Side-chain edits in a minibinder against a DUF177 domain-containing protein

Our target is a DUF177 domain-containing protein from Acidimicrobiales, possibly one domain of the full protein. The site we are looking at spans helix, strand and loop, with many acidic side chains and several hydrophobic ones. A 79-residue minibinder faces it with helices 1 and 3.

Target sequence: MARLQALRINSRELLREPGLQKHVDFTVSASDLGVDDERIVGDVSIDLTATSGVDSVVVHGTVRMPWKAQCRRCLTDLDGTASIEVDEVYQTAAEMGPDDDAFPIESDQIDLVPAVREHLLLELPDDVLCREACAGICPVCGVDLNTGSCDCDTSVRDERWAALDDLRLDD

Starting binder: SEEARAERRRARRILRIAAKRIEREFRAIGELELFEAYLREMEREFRRLEGGENFAERMKAVVRFFVREAREIRRRRLQ

Structure prediction before any mutation:
Amino acid sequence: MARLQALRINSRELLREPGLQKHVDFTVSASDLGVDDERIVGDVSIDLTATSGVDSVVVHGTVRMPWKAQCRRCLTDLDGTASIEVDEVYQTAAEMGPDDDAFPIESDQIDLVPAVREHLLLELPDDVLCREACAGICPVCGVDLNTGSCDCDTSVRDERWAALDDLRLDD
Amino acid sequence: SEEARAERRRARRILRIAAKRIEREFRAIGELELFEAYLREMEREFRRLEGGENFAERMKAVVRFFVREAREIRRRRLQ
Repeated sequence: MARLQALRINSRELLREPGLQKHVDFTVSASDLGVDDERIVGDVSIDLTATSGVDSVVVHGTVRMPWKAQCRRCLTDLDGTASIEVDEVYQTAAEMGPDDDAFPIESDQIDLVPAVREHLLLELPDDVLCREACAGICPVCGVDLNTGSCDCDTSVRDERWAALDDLRLDD
Repeated sequence: SEEARAERRRARRILRIAAKRIEREFRAIGELELFEAYLREMEREFRRLEGGENFAERMKAVVRFFVREAREIRRRRLQ
């Protein structure tokens, strides 16, 4: 029996007529959702409502994820709570073509786990700064340049993301 | 193959979820032309990565970059 039964909704009951609703208010660990990441420091709170349409189900609501991270430049510990708006459509899998991007209804079940997981993964803290003008640490000696200084030579620029900067250009 | 098709659908969902988030960020500050530019770049990356190793995971990295840039632009504009 799946531990996440509360996150599965019977689509037959909802699709009996448009406008029927099912509300899900559930708290679950990130690892049970398939997100095994140390940046998530507590349980994920799921507050979603599924509303039937004619041939589809719209899922709308909020997922809250408590997180921790380190500043990417000075490594100061940071924490917070991401409040993630979810707005997704579910359709029967048999009618989906290769370019369809709705979530599938399979075996008359609306499985909320994949939708929640995708939204959590997008919102994981990455490249977090403690402040906009963080000076970072010296790459040679490790001193926090926001509070101290050193005589070390010029630091090497981080080239890991240089190629992605070109992806922001507009014409 | 069915595995390749499933991975393609997953990458499409990743792109769509990111696009909806970016559109929301840029609509809040009246920058829908910037949203369209970001969407074009993400679609270009989708086509470039399609069929390669770790397609969906690589697409996730691309869209996370664009989402973070959009959130930063909105934050600065609203201060």

Every structure and binding effect here is computed, and none is measured. We compare each variant with the reference, the best design so far, beginning with the starting binder.

Variant 1. Introduced into helix 3, p.Phe65Arg leaves predicted affinity about the same. The phenylalanine rests against target Leu164, while the arginine finds no lasting partner. That contact may matter little, or new ones elsewhere may offset it, such as a salt bridge from binder Arg68 to target Asp126. We keep the reference.

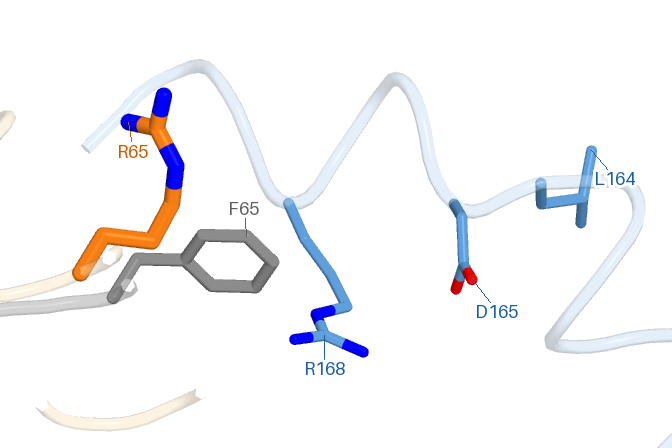
Here is p.Phe65Arg by target Leu164, Asp165 and Arg168, with the old side chain gray, the new one orange and target residues blue. Here and below, any dashes link polar atoms that lie close in one sampled model; the discussion ignores those that don't recur across predictions.

Variant 2. The pair p.Arg13Asn and p.Phe65Glu appears to compromise predicted binding severely. In helix 1, Arg13 lies against target Asp101 and Phe103 and hydrogen-bonds to the backbone of Ala102. The variant cannot be placed reliably, so we have no new contacts to read. Since position 65 has already tolerated one replacement, we may suspect the loss of Arg13, but a glutamate near this acidic target could also hurt.

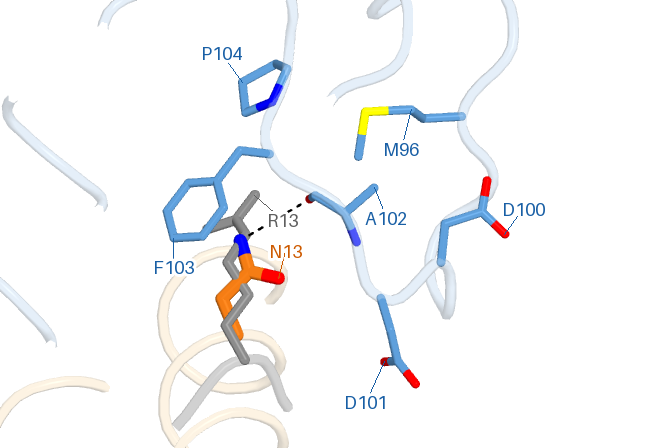
The edit p.Arg13Asn is shown with target Asp101, Ala102 and Phe103.

Variant 3. Against the reference, p.Ile17Met wins on predicted affinity. From helix 1, the isoleucine touches target Glu88 and His119, whereas methionine reaches Phe103, Glu118, His119 and Leu122. Its longer, unbranched chain probably fits this partly hydrophobic surface better. We carry Met17 forward.

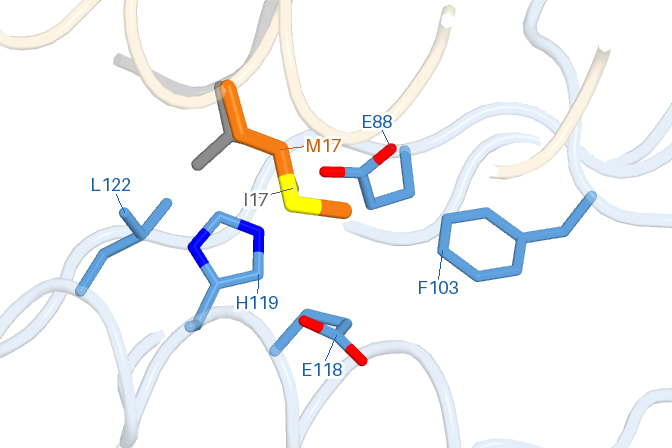
We see p.Ile17Met among target Glu88, Phe103, Glu118, His119 and Leu122.

Variant 4. When p.Arg75Phe is modeled, the stability of the complex is essentially unaffected. This helix 3 arginine touches target Leu129 and pairs with Glu132, but also sits near the target's positive Arg72. Phenylalanine lies against target Leu129, Arg131 and Glu132. Extra packing and less repulsion may balance the lost salt bridge, and the reference stands.

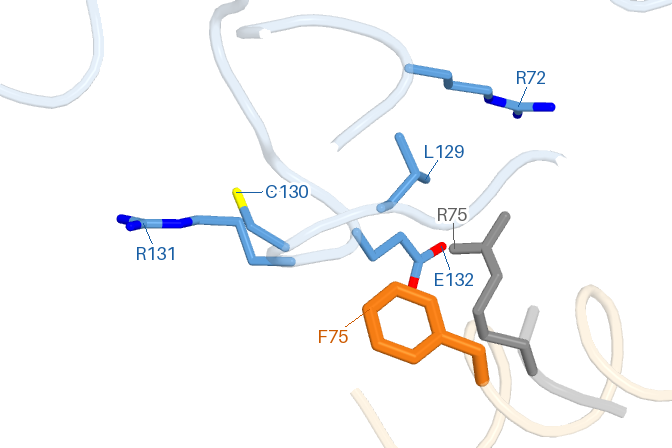
Target Arg72, Leu129, Arg131 and Glu132 accompany p.Arg75Phe.

Variant 5. The edits are p.Arg9Glu and p.Lys60Glu, and the computed verdict is destabilizing for binding. In helix 1, position 9 lets go of target Met96. In helix 3, position 60 trades a salt bridge with target Glu118 for contact with Leu121. The binder shifts, and its Arg8 loses target Pro98 and Asp99. Two charge reversals plausibly suit an acidic site poorly, though we cannot divide the blame.

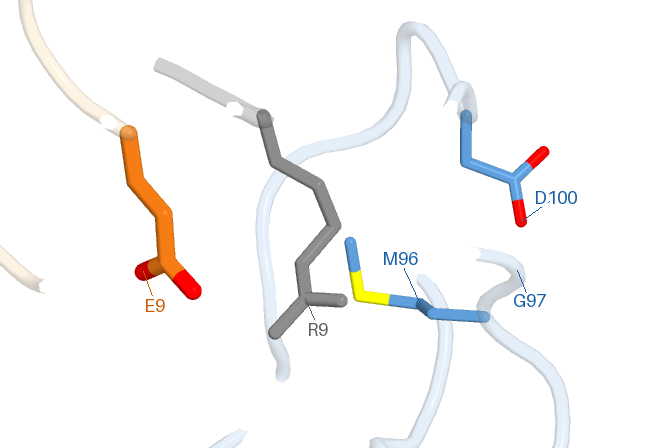
The edit p.Arg9Glu is shown with target Met96, Gly97 and Asp100.

Variant 6. For p.Ala18Leu versus the reference, predicted binding is a tie. Alanine in helix 1 only grazes target Leu122, and leucine settles against it. The binder moves, gaining salt bridges to target Glu118 but losing contacts with the loop at Pro98, Asp101 and Ala102. These changes seem to cancel, and Ala18 stays.

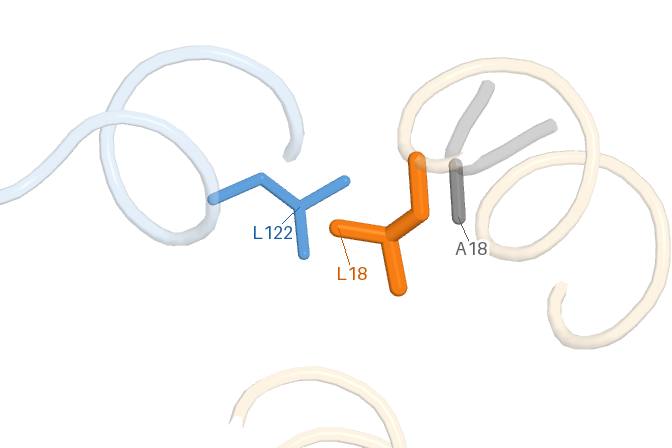
We see p.Ala18Leu beside target Leu122.

Variant 7. Introduced into helix 1, p.Arg8Asn compromises predicted affinity. Arginine hydrogen-bonds to the backbone of target Pro98 and forms a salt bridge with Asp99, while asparagine merely brushes Pro98. It likely lacks the reach and charge to hold this loop, so we keep Arg8.

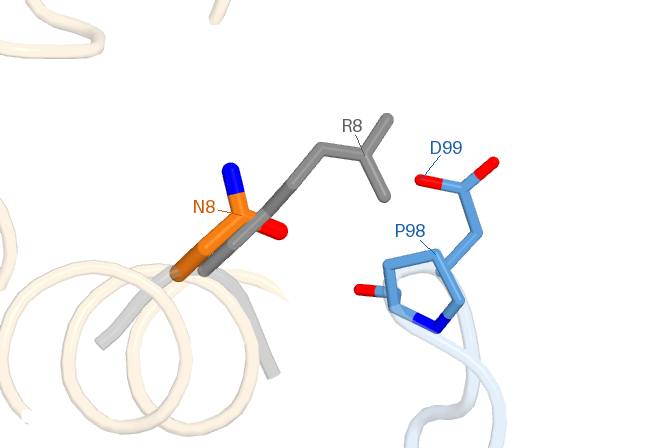
Target Pro98 and Asp99 accompany p.Arg8Asn.

Variant 8. In the calculation, p.Lys60Leu appears to boost binding greatly. Lysine's salt bridge with target Glu118 gives way to packing against Leu121 and Leu122, and binder Arg10 now pairs with that glutamate. Covering two leucines is plausibly worth more than the old ion pair, which must compete with water. Glutamate here also reached target Leu121, but brought a charge to that nonpolar patch. Leu60 joins Met17 in the reference.

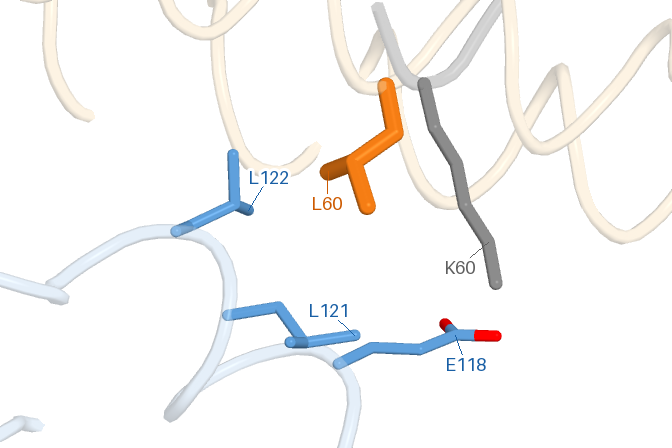
The edit p.Lys60Leu is shown with target Glu118, Leu121 and Leu122.

Variant 9. Against this reference, p.Ala18Gln loses heavily on predicted affinity. Like leucine earlier, glutamine presses on target Leu122, which alanine hardly reaches, and the binder shifts. This time it loses a salt bridge to target Glu118 and hydrogen bonds to Asp101 and His119. A polar amide may suit this spot less than leucine does, although the two were tried on different references.

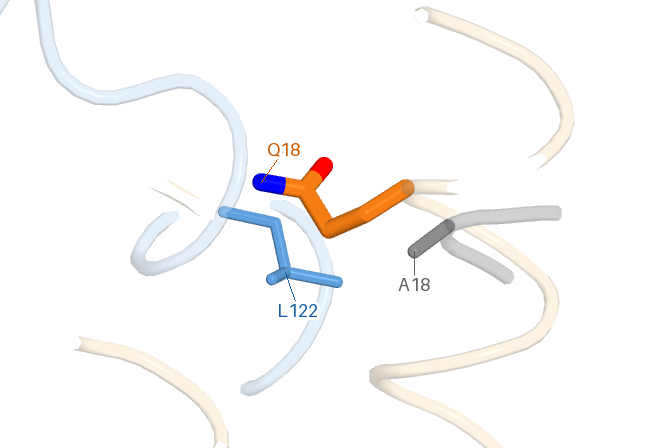
We see p.Ala18Gln beside target Leu122.

Variant 10. When p.Arg21Leu and p.Phe26Ala are modeled in helix 1, the complex is destabilized. Arg21 hydrogen-bonds to target His119, lies along Leu122 and Glu123, and forms a salt bridge with the latter. Leucine retains only the Leu122 contact. Those lost polar links are a likely cause. Neither residue at binder position 26 steadily touches the target, but an effect on the binder's own fold remains possible.

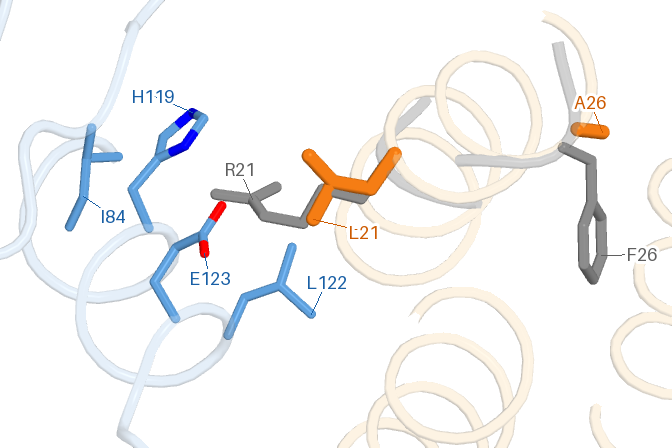
The edits p.Arg21Leu and p.Phe26Ala appear with target Ile84, His119, Leu122 and Glu123.

Variant 11. The edit is p.Arg12Ala, and the computed verdict is neutral for binding. This helix 1 arginine leans on target Asp101 without a salt bridge, and alanine scarcely reaches it. The contact apparently contributes little. The reference is unchanged.

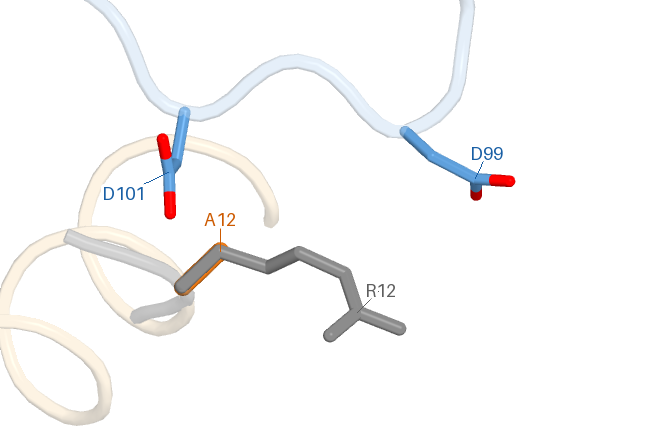
Target Asp99 and Asp101 accompany p.Arg12Ala.

Variant 12. For p.Glu72Arg with p.Ile73Val versus the reference, predicted binding comes out even. Binder Glu72, in helix 3, pairs with target Arg72. Its replacement puts two positive charges close together but gains a salt bridge to target Asp127, perhaps a fair trade. Binder position 73 has no lasting target contact either way. Neither edit is kept.

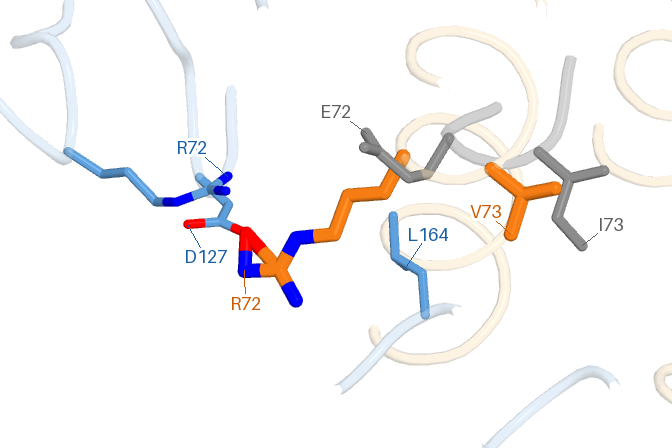
The edits p.Glu72Arg and p.Ile73Val appear with target Arg72, Asp127 and Leu164.

Variant 13. Introduced into the binder, p.Arg13Lys lowers predicted affinity. Arginine lies against target Asp101 and Phe103, bonds to the Ala102 backbone and pairs with Glu118. Lysine still touches target Phe103, but pairs with Glu88 and Asp101 instead and loses the backbone bond, while binder Arg16 loses its own bridge to target Glu88. Charge alone seems insufficient here, and arginine's broad hydrogen-bonding head probably matters.

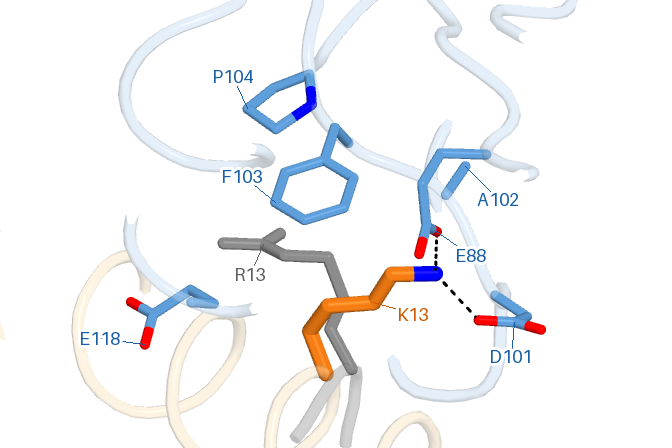
We see p.Arg13Lys among target Glu88, Asp101, Ala102, Phe103 and Glu118.

Variant 14. In the calculation, p.Arg21Phe appears to compromise binding severely. The ring touches target Glu123 but can replace neither arginine's salt bridge to it nor the hydrogen bond to His119. Binder Met17 and Leu60 also lose target Leu122. As with leucine at this position, a nonpolar side chain seems a poor match for polar partners.

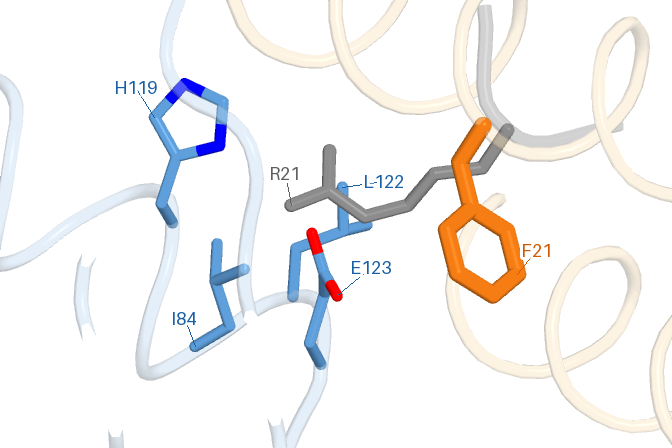
Target Ile84, His119, Leu122 and Glu123 accompany p.Arg21Phe.

Variant 15. Against the reference, p.Arg64Phe loses by a wide margin on predicted affinity. From helix 3, arginine bonds to the backbone of target Leu121 and pairs with Asp126, whereas phenylalanine simply rests on Asp126. Those polar links appear to outweigh the cost of sitting near target Arg39.

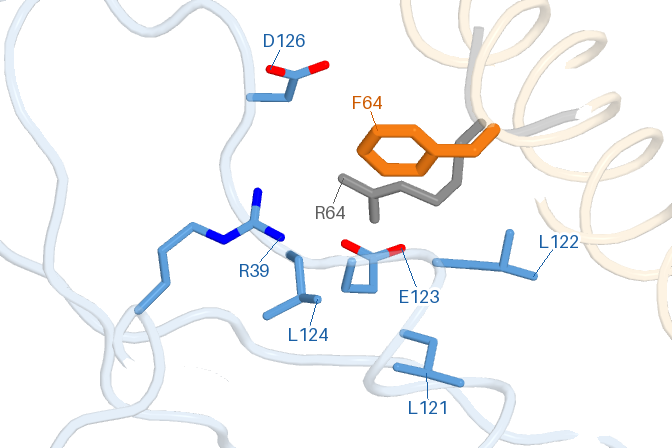
The edit p.Arg64Phe is shown with target Arg39, Leu121 and Asp126.

Variant 16. When p.Arg21Pro and p.Arg24Lys are modeled, the complex is strongly destabilized. Position 21 gives up target His119, Leu122 and Glu123, position 24 gives up its salt bridge to target Glu85, and neither finds a steady new partner. Proline may also distort helix 1, but we cannot separate the two edits.

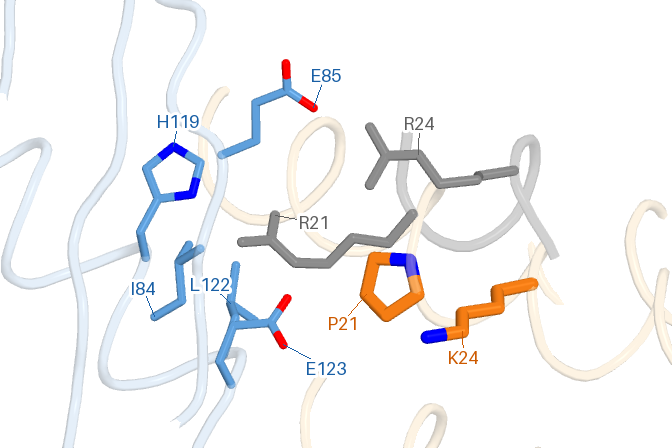
The edits p.Arg21Pro and p.Arg24Lys appear with target Glu85, His119, Leu122 and Glu123.

Variant 17. The edits are p.Arg10Gln and p.Ile14Tyr, both in helix 1, and the computed verdict is stabilizing for binding. Gln10 replaces a salt bridge to target Glu118 with a hydrogen bond and packing. Tyr14 lies against the same glutamate, which isoleucine only skimmed. Binder Arg64 also gains contacts with target Leu122 and Leu124. A closer fit may explain the gain, though neither edit can claim it alone. We carry both forward.

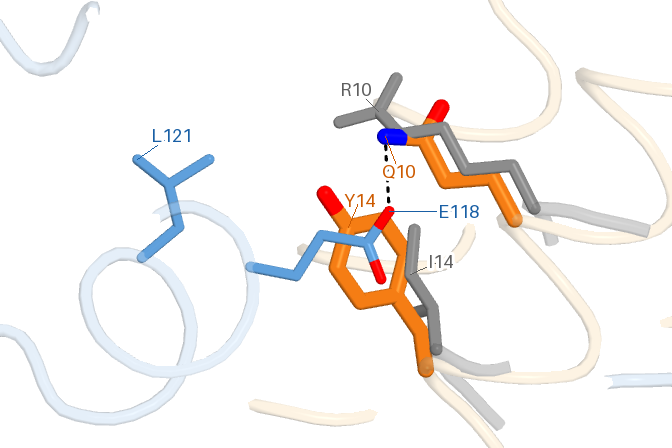
The edits p.Arg10Gln and p.Ile14Tyr appear with target Glu118 and Leu121.

Variant 18. For p.Glu72Asn versus the reference, predicted binding is a tie. The salt bridge to target Arg72 dwindles to a faint touch. Together with variant 12, this suggests that the ion pair is dispensable. We keep the reference.

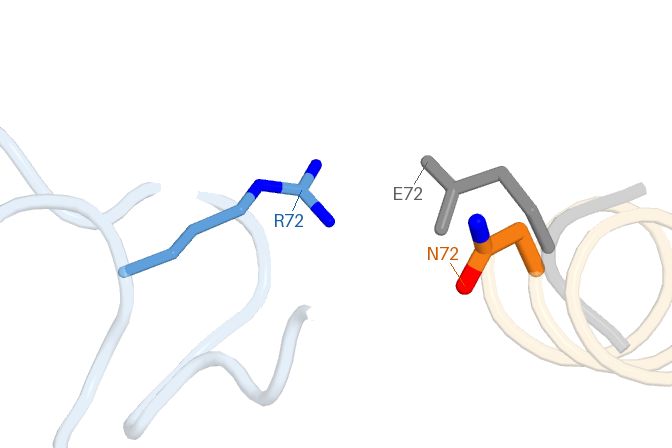
We see the binder edit p.Glu72Asn beside target Arg72.

The best design overall is variant 17, which carries p.Arg10Gln, p.Ile14Tyr, p.Ile17Met and p.Lys60Leu. It is predicted to bind far better than the start, and its interface is modeled with confidence.

Final binder: SEEARAERRQARRYLRMAAKRIEREFRAIGELELFEAYLREMEREFRRLEGGENFAERMLAVVRFFVREAREIRRRRLQ

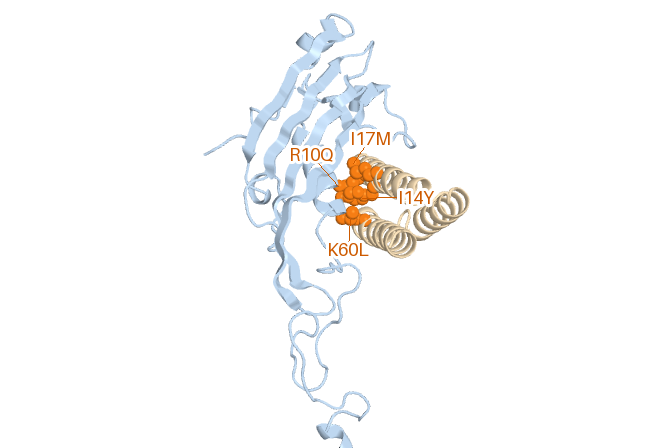
The whole final complex shows the target in pale blue and the binder in pale orange, with side chains that differ from the start as orange spheres.

So what does this target want from a binder? The predictions favor hydrophobic packing surrounded by long, positive side chains. For packing, they favor leucine at binder position 60, against target Leu121 and Leu122, and methionine at 17, against target Phe103 and His119. Binder Gln10 and Tyr14 are favored as a pair around target Glu118. Arginine is preferred at binder positions 8, 13, 21 and 64, where each combines a salt bridge with a hydrogen bond to the target's backbone or its His119. Binder positions 12, 65, 72, 73 and 75 look more forgiving.

The predictions argue against replacing those four arginines, even with lysine at 13. They also disfavor glutamates at 9 and 60 together, proline at 21 combined with lysine at 24, and glutamine at 18, where a small alanine is enough.